User: The target is a phage protein of the N4 Gp49/phage Sf6 gene 66 family, from Pseudomonadota.

Target sequence: MSTNEQQLEKSLQDLKPTAPRLTPADIDKVIVGEAYHRFPGTTLTVCALTLRNGFTATGESAAVSLENFNEEMGRKIARENARDKVWLLEGYLLREKLSA

Starting minibinder: GRIIPSASEDGSFEILSAEEAEEAVKEFLEEDGDDDKTVVFKVDGSDSALIDNLTDLALDRDYNVQIKRDENGDAYIEISR

Predicted starting complex, target first:
Amino acid sequence: MSTNEQQLEKSLQDLKPTAPRLTPADIDKVIVGEAYHRFPGTTLTVCALTLRNGFTATGESAAVSLENFNEEMGRKIARENARDKVWLLEGYLLREKLSA
Amino acid sequence: GRIIPSASEDGSFEILSAEEAEEAVKEFLEEDGDDDKTVVFKVDGSDSALIDNLTDLALDRDYNVQIKRDENGDAYIEISR
Repeated sequence: MSTNEQQLEKSLQDLKPTAPRLTPADIDKVIVGEAYHRFPGTTLTVCALTLRNGFTATGESAAVSLENFNEEMGRKIARENARDKVWLLEGYLLREKLSA
Repeated sequence: GRIIPSASEDGSFEILSAEEAEEAVKEFLEEDGDDDKTVVFKVDGSDSALIDNLTDLALDRDYNVQIKRDENGDAYIEISR
């Protein structure tokens, strides 16, 4: 973790915010399930993350070459892409909550 | 066919050790001819290396993997096609 990121987080906390904000831990707590499928004969891997409210966020990955395909990397990339969508969804929900 | 390697007498899942889980998955993947087969088992949810290895083995054989974690820190894993 870069020193600049740590300094920014400390500066934000020093402002004593009273409104909720998202952290990486908050996102991980929302995820209650994960499922994976790789389409046979391809390098296309799909991850589906199930959220606490039952909603599903998906992500995918595909390698350029079957020769260099790695199941572990395909899984990890698909999961990260799905998790990016969870960040977007949770950010929207937080904005909606604050606008009430 | 649904396979549950360690169902207890009261219908709950007992946690498989890493060795037991690896053996169950490898045996499941070696059986041919039943595209409807499913295996479901429970492991220590904190054993990320085990869960990742089992997931990658199943994906390499064109199986789907579902992982659900409960509040007790256990991971339920389902492998199917």

Model: All structures and binding effects here are model predictions, so experiments might show something different.

User: Is binding enhanced by the binder replacements Asp60Leu and Asp62Gln?

Model: No, predicted binding is diminished relative to the starting design, our reference. In that design, Asp60 on helix 2 lies against the target's Glu71, while loop residue Asp62 forms a salt bridge with target Arg38 and rests on target Pro40. The mutant cannot be placed reliably, but losing the bridge may outweigh any relief from removing one of two neighbouring negative charges.

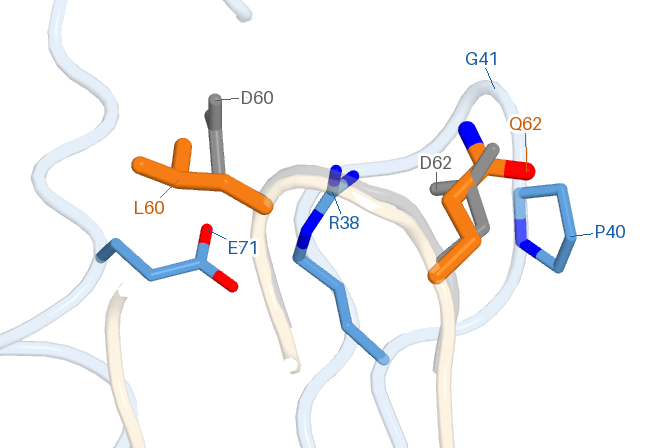
Asp60Leu and Asp62Gln, with old side chains gray, new ones orange, and target Arg38, Pro40, Gly41 and Glu71 blue. Throughout, dashed lines are the polar contacts of just the one model drawn; the text follows the consensus of the predictions, so the two can differ.

User: Is complex formation favoured or disfavoured by Leu59Ala with Tyr63Leu?

Model: Strongly disfavoured in the prediction, with no dependable bound structure. Leu59 on helix 2 normally sits against the target's Tyr36 and His37 and makes a backbone hydrogen bond to its Arg38. Alanine probably leaves that space underfilled. Loop residue Tyr63 has no consistent target contact, though replacing it could affect the binder's fold.

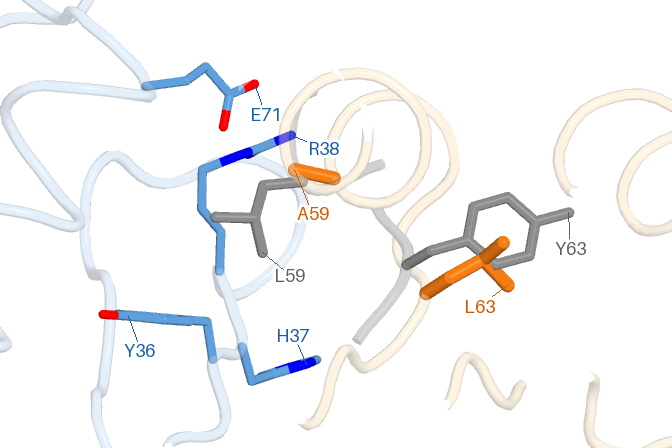
Leu59Ala and Tyr63Leu with target Tyr36, His37, Arg38 and Glu71.

User: Would the binder bind better or worse after Asp56Asn and Ile67Val?

Model: Far worse, as modelled, and its position becomes uncertain. Asp56 on helix 2 lies against the like-charged target Glu72 but also pairs with target Arg75, a salt bridge that neutral asparagine cannot make. Ile67 on strand 2 meets target Glu34 through packing and a backbone hydrogen bond, and valine offers less surface. Either loss could matter.

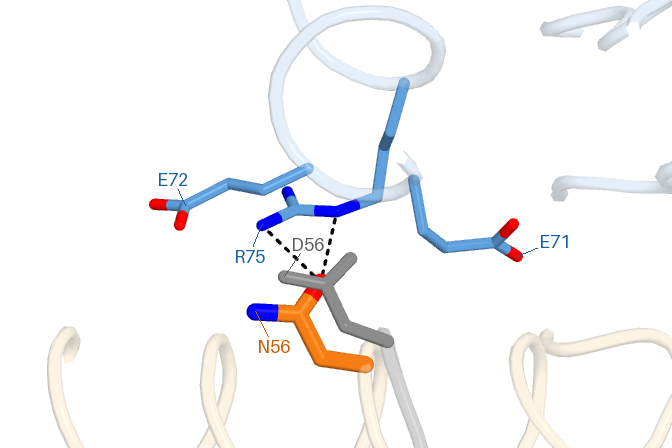
Asp56Asn with target Glu71, Glu72 and Arg75.

User: I only have budget for mutants that improve binding. Does Leu59Tyr with Arg69His qualify?

Model: It doesn't; predicted binding drops sharply, and no clear arrangement emerges. Tyrosine may be too bulky for leucine's place beside target Tyr36 and His37. On strand 2, Arg69 bonds backbone to backbone with target Val32 and forms a salt bridge with target Glu34, which the shorter, mostly neutral histidine is unlikely to preserve.

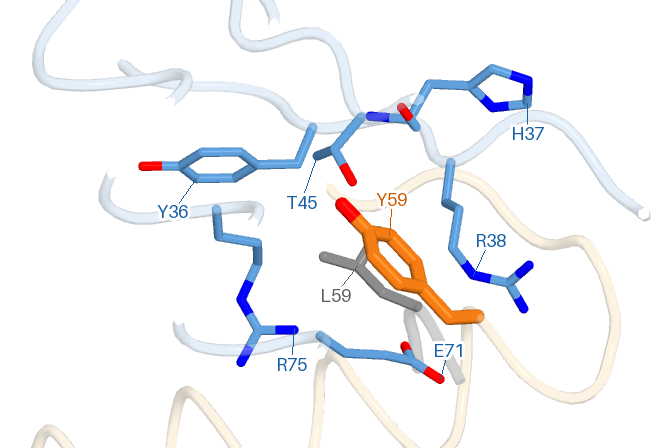
Leu59Tyr with target residues including Tyr36, His37 and Arg38.

User: Do Val65Ser and Lys68Pro enhance binding?

Model: No, it is expected to be greatly diminished. Both lie on strand 2, where Val65 shares a backbone hydrogen bond with target Tyr36 and Lys68 only grazes target Val32 and Gly33. The mutant's placement is unresolved, but proline lacks a backbone NH and serine favours strands less than valine does, so the strand that pairs with the target may be distorted.

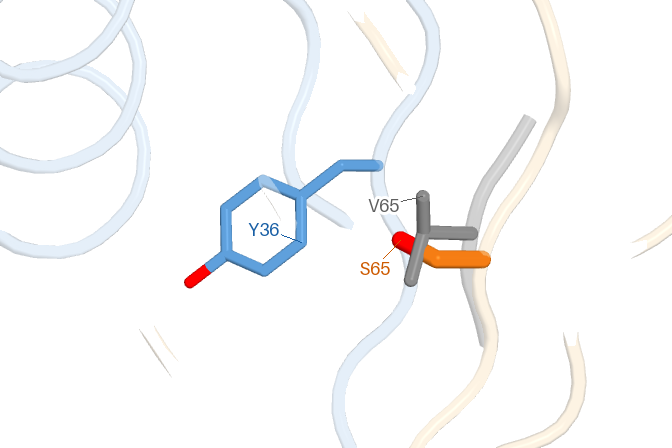
Val65Ser with target Tyr36.

User: Do Leu59Val and Asp60Tyr favour or disfavour the complex?

Model: They are predicted to disfavour it. Val59 only brushes target Tyr36 and Arg38, losing leucine's packing. Tyr60 gives up the contact with target Glu71 and takes over the backbone hydrogen bond to target Arg38, while binder Thr55 gains contact with target Tyr36. These adjustments may not compensate for valine's shorter reach.

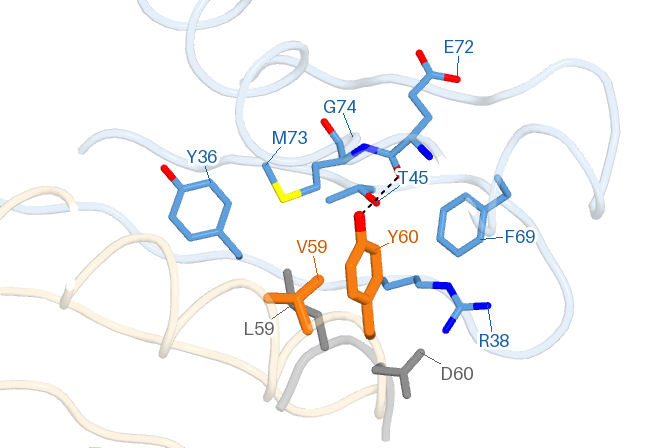
Leu59Val and Asp60Tyr with target residues including Tyr36, Arg38 and Thr45.

User: Is binding better or worse with Val65Lys and Arg69Met?

Model: Much worse, according to the prediction, which gives no trustworthy complex. Methionine cannot keep arginine's salt bridge to target Glu34, and lysine may support the strand opposite target Tyr36 less well than valine. Their effects cannot be separated here.

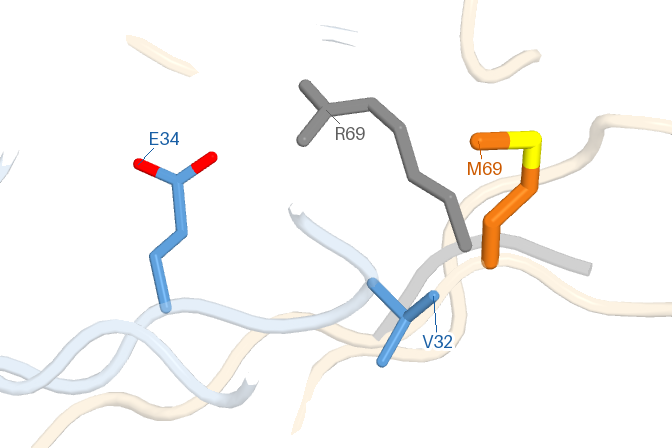
Arg69Met, overlaid on the reference pose, with target Val32 and Glu34.

User: Does Asp60Ala with Glu71Asp earn a place in my budget?

Model: It does; predicted binding goes up, and this mutant becomes the reference. Ala60 still rests against the target's Glu71 but no longer brings a negative charge to it, which plausibly relieves repulsion. The binder's own residue 71, in a loop, goes from no consistent contact to a light touch on target Arg52, so it may contribute too.

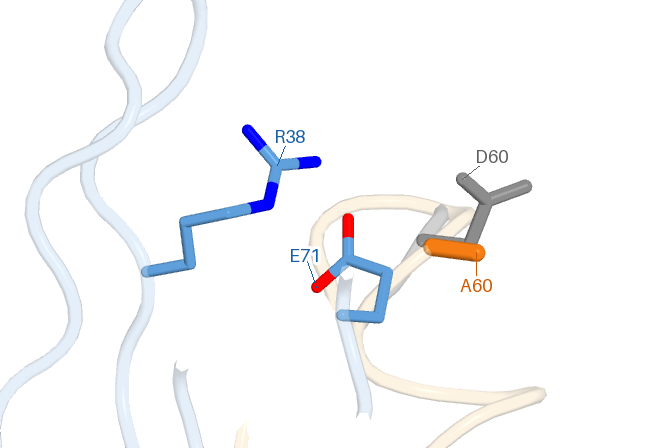
Asp60Ala with target Arg38 and Glu71.

User: Is binding enhanced by Ala60Gly and Asn64Asp?

Model: Yes, it is predicted to be enhanced, and both replacements join the reference. Gly60 trades alanine's packing against target Glu71 for glancing contact with that residue and target Arg38. On strand 2, Asp64 keeps asparagine's hydrogen bond and packing with target His37. A carboxylate may be a better partner for histidine, but the contacts alone don't explain the gain.

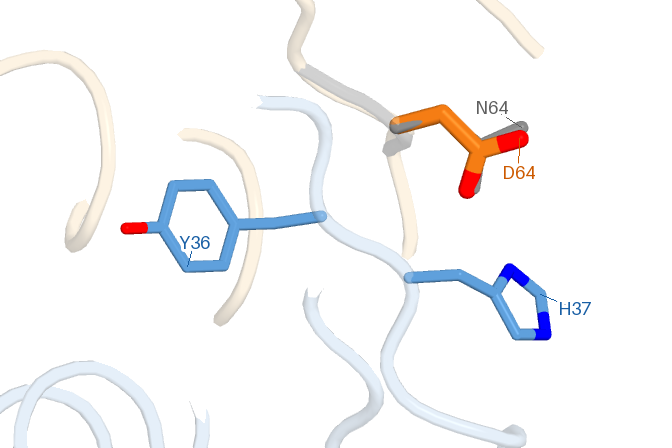
Asn64Asp with target Tyr36 and His37.

User: Is complex formation favoured or disfavoured by Asp52Ser and Asp71Asn?

Model: Disfavoured, as computed. Asp52 on helix 2 lies against target Arg75 and forms a salt bridge with it, whereas serine hardly reaches it. Binder Asn71 also loses the faint contact with target Arg52. Each replacement removes a negative charge near an arginine, so weaker attraction is a likely cause.

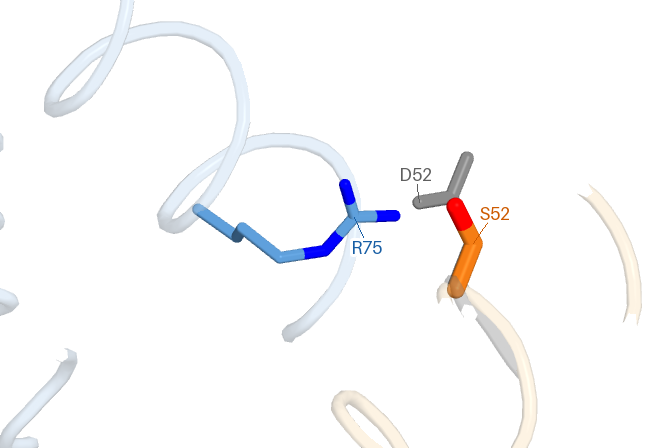
Asp52Ser with target Arg75.

User: Would the binder do better or worse after Val65Met and Ile67Asn?

Model: It is expected to bind far worse. The backbone hydrogen bonds to target Tyr36 and Glu34 survive, and Asn67 still lies against the latter, but binder Arg69 loses its salt bridge to that glutamate. Valine and isoleucine branch close to the backbone and favour strands, so they may hold this segment in a more suitable shape.

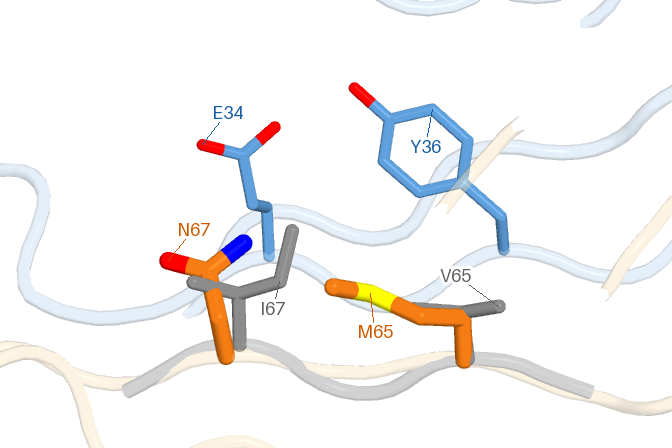
Val65Met and Ile67Asn with target Glu34 and Tyr36.

User: If I pay only for improved binding, does Asp52Lys with Gly60Ser qualify?

Model: It doesn't; computed binding falls steeply. Lys52 still contacts target Arg75, but a salt bridge gives way to two neighbouring positive charges, a likely penalty. Ser60 makes fuller contact with target Glu71 than glycine does, and its own effect is unclear.

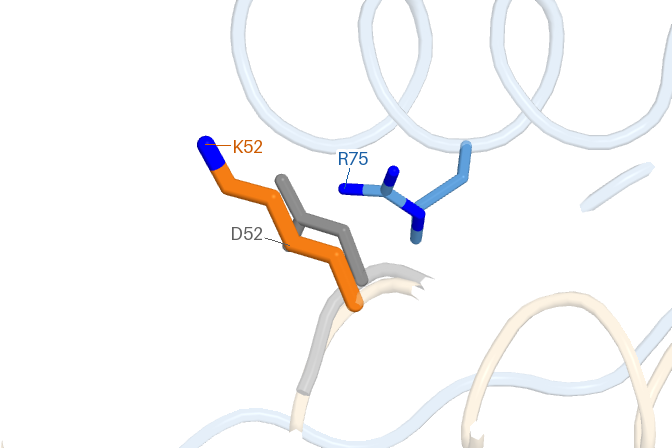
Asp52Lys with target Arg75.

User: Is binding enhanced when Asp52Lys comes with Asp62Ser instead?

Model: No, it is again greatly diminished in the prediction. Lys52 touches target Arg75 without the salt bridge, and Ser62 reduces the bridge with target Arg38 to a hydrogen bond. Together with the Asp52Ser mutant, this suggests that position 52 needs its negative charge, although it is never changed alone.

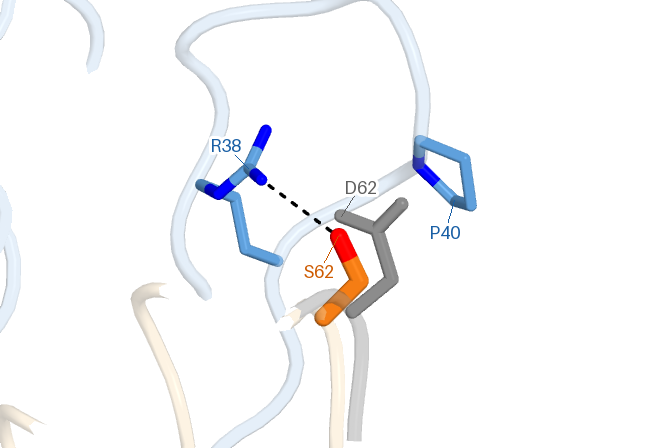
Asp62Ser with target Arg38 and Pro40.

User: Is the complex favoured or disfavoured by Thr55Ile and Arg69Tyr?

Model: Favoured, by prediction, making this mutant the reference. On helix 2, Ile55 keeps threonine's contact with target Arg75 and extends a larger nonpolar surface to target Tyr36. Tyr69 retains the backbone bond to target Val32, exchanges the salt bridge with target Glu34 for a hydrogen bond, and lies against both.

Elsewhere, binder Leu59 regains packing with target His37, while binder Asp62 and Gln66 lose theirs with target Pro40 and Ala35, respectively. The added packing plausibly explains the gain, though neither replacement can take sole credit.

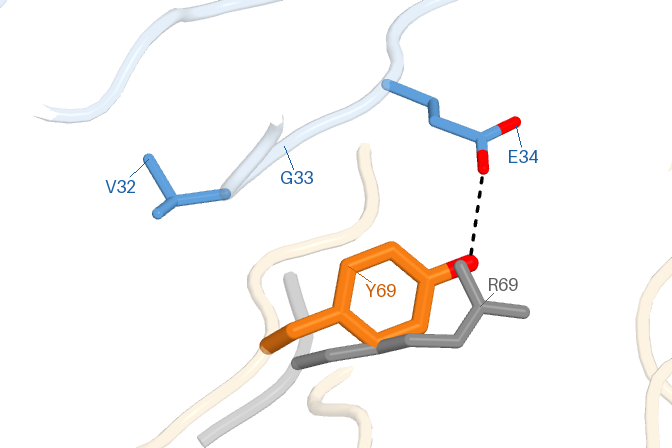
Arg69Tyr with target Val32, Gly33 and Glu34.

User: Would binding be better or worse after Leu59Glu and Asp62Ser?

Model: Far worse, as modelled, with no convincing bound arrangement. Glutamate puts a charge where leucine fits against target Tyr36 and His37, and burying a charge is usually costly. Serine also cannot sustain the salt bridge to target Arg38, so both may contribute.

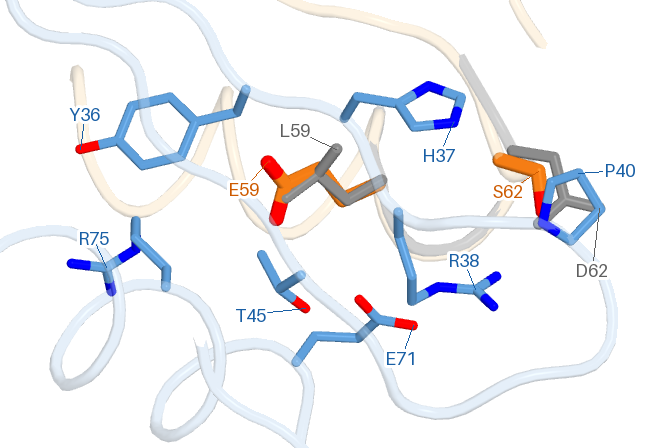
Leu59Glu and Asp62Ser, overlaid on the reference pose, with target residues including Tyr36, His37, Arg38 and Pro40.

User: Does Ile55Leu with Asp64Tyr qualify for my budget?

Model: It doesn't; expected binding goes down a long way. Leu55 still meets target Tyr36 and Arg75, but Tyr64 touches target His37 without aspartate's hydrogen bond. Binder Asp56 loses packing with target Glu72 and Arg75, and binder Leu59 loses its backbone bond to target Arg38. Meanwhile, binder Asp52 gains a backbone bond to the target's Arg75 and a salt bridge with its Lys76, but approaches its negative Glu72. This suggests that helix 2 shifts into a poorer fit.

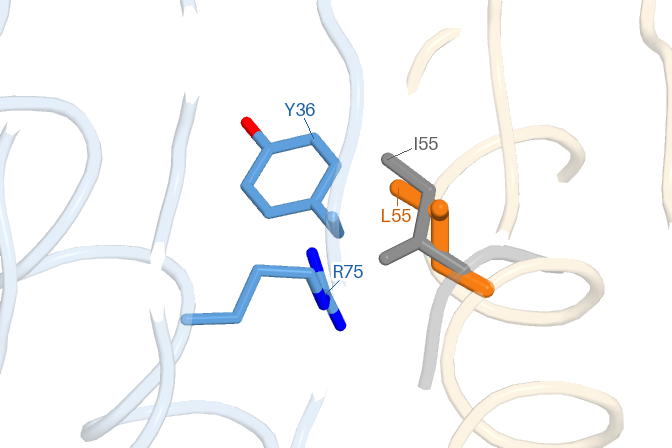
Ile55Leu with target Tyr36 and Arg75.

User: Do Gly60Asn and Ile67Arg enhance binding?

Model: No, predicted binding is much diminished. Local contacts explain little: Asn60 still skims target Arg38 and Glu71, and Arg67 keeps the backbone bond and packing with target Glu34. However, binder Leu59 loses its packing with target His37 and its bond to target Arg38, and binder Asp56 no longer rests on target Arg75. Binder Asp52 pairs with target Lys76 while nearing target Glu72, and binder Gln66 regains target Ala35. The larger side chains may be changing how the whole binder sits.

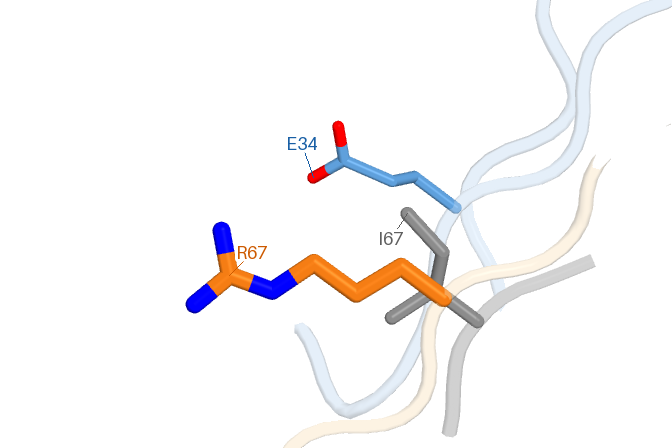
Ile67Arg with target Glu34.

User: Is complex formation favoured or disfavoured by Gln66Lys and Tyr69Ile?

Model: Heavily disfavoured in the prediction, leaving the binder's placement uncertain. Gln66 on strand 2 only grazes target Glu34 and Ala35, whereas Tyr69 covers target Val32 and Glu34. Isoleucine lacks both the ring and the hydrogen-bonding hydroxyl, which may explain the decline, though the lysine could also matter.

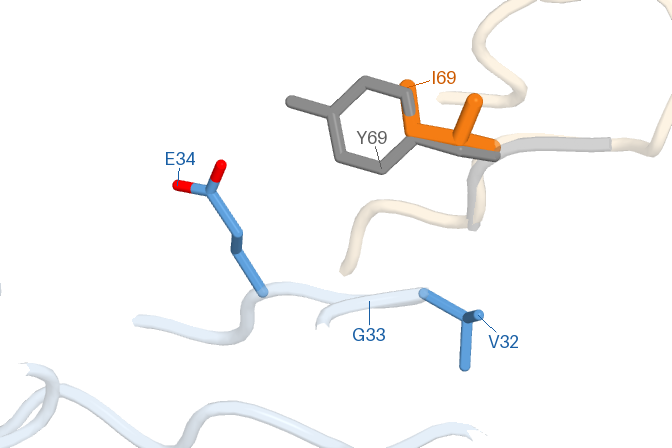
Tyr69Ile, overlaid on the reference pose, with target Val32, Gly33 and Glu34.

User: Which design is best overall, and what does this target want from a binder?

Model: The best carries Thr55Ile, Asp60Gly, Asn64Asp, Arg69Tyr and Glu71Asp. It is predicted to bind far better than the starting design, with a confidently modelled interface.

Final sequence: GRIIPSASEDGSFEILSAEEAEEAVKEFLEEDGDDDKTVVFKVDGSDSALIDNLIDLALGRDYDVQIKYDDNGDAYIEISR

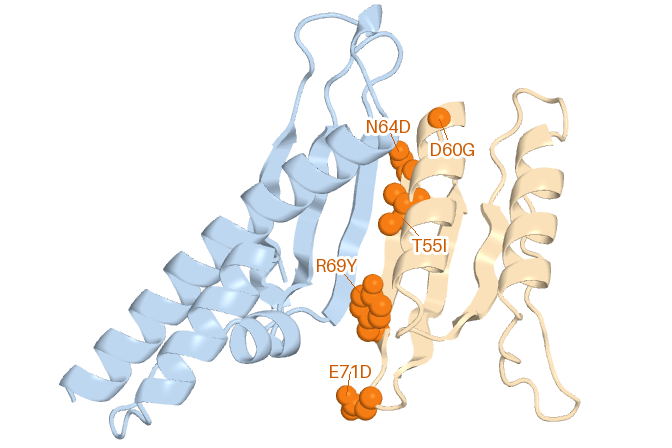
The whole final complex, with the target pale blue, the binder pale orange and side chains that differ from the start as orange spheres.

The predictions favour a binder strand whose backbone at positions 65, 67 and 69 pairs with target Tyr36, Glu34 and Val32. Strand-forming valine and isoleucine suit 65 and 67, tyrosine at 69 adds packing and a hydrogen bond, and aspartate at 64 bonds to target His37.

On helix 2, they favour nonpolar Ile55 and Leu59 against target Tyr36, with a very small, uncharged residue at 60 beside target Glu71. Acidic binder residues meet the target's arginines: Asp52 and Asp56 form salt bridges with its Arg75, Asp62 with its Arg38 and, in the final model, Asp71 with its Arg52.

The predictions argue against neutralising or reversing those charges, putting a smaller, bulkier or charged residue at 59, giving up the hydrogen bond at 64, placing polar residues at 65 or 67, or introducing proline into the strand. Since every mutant carries two replacements, these preferences for individual positions remain inferences.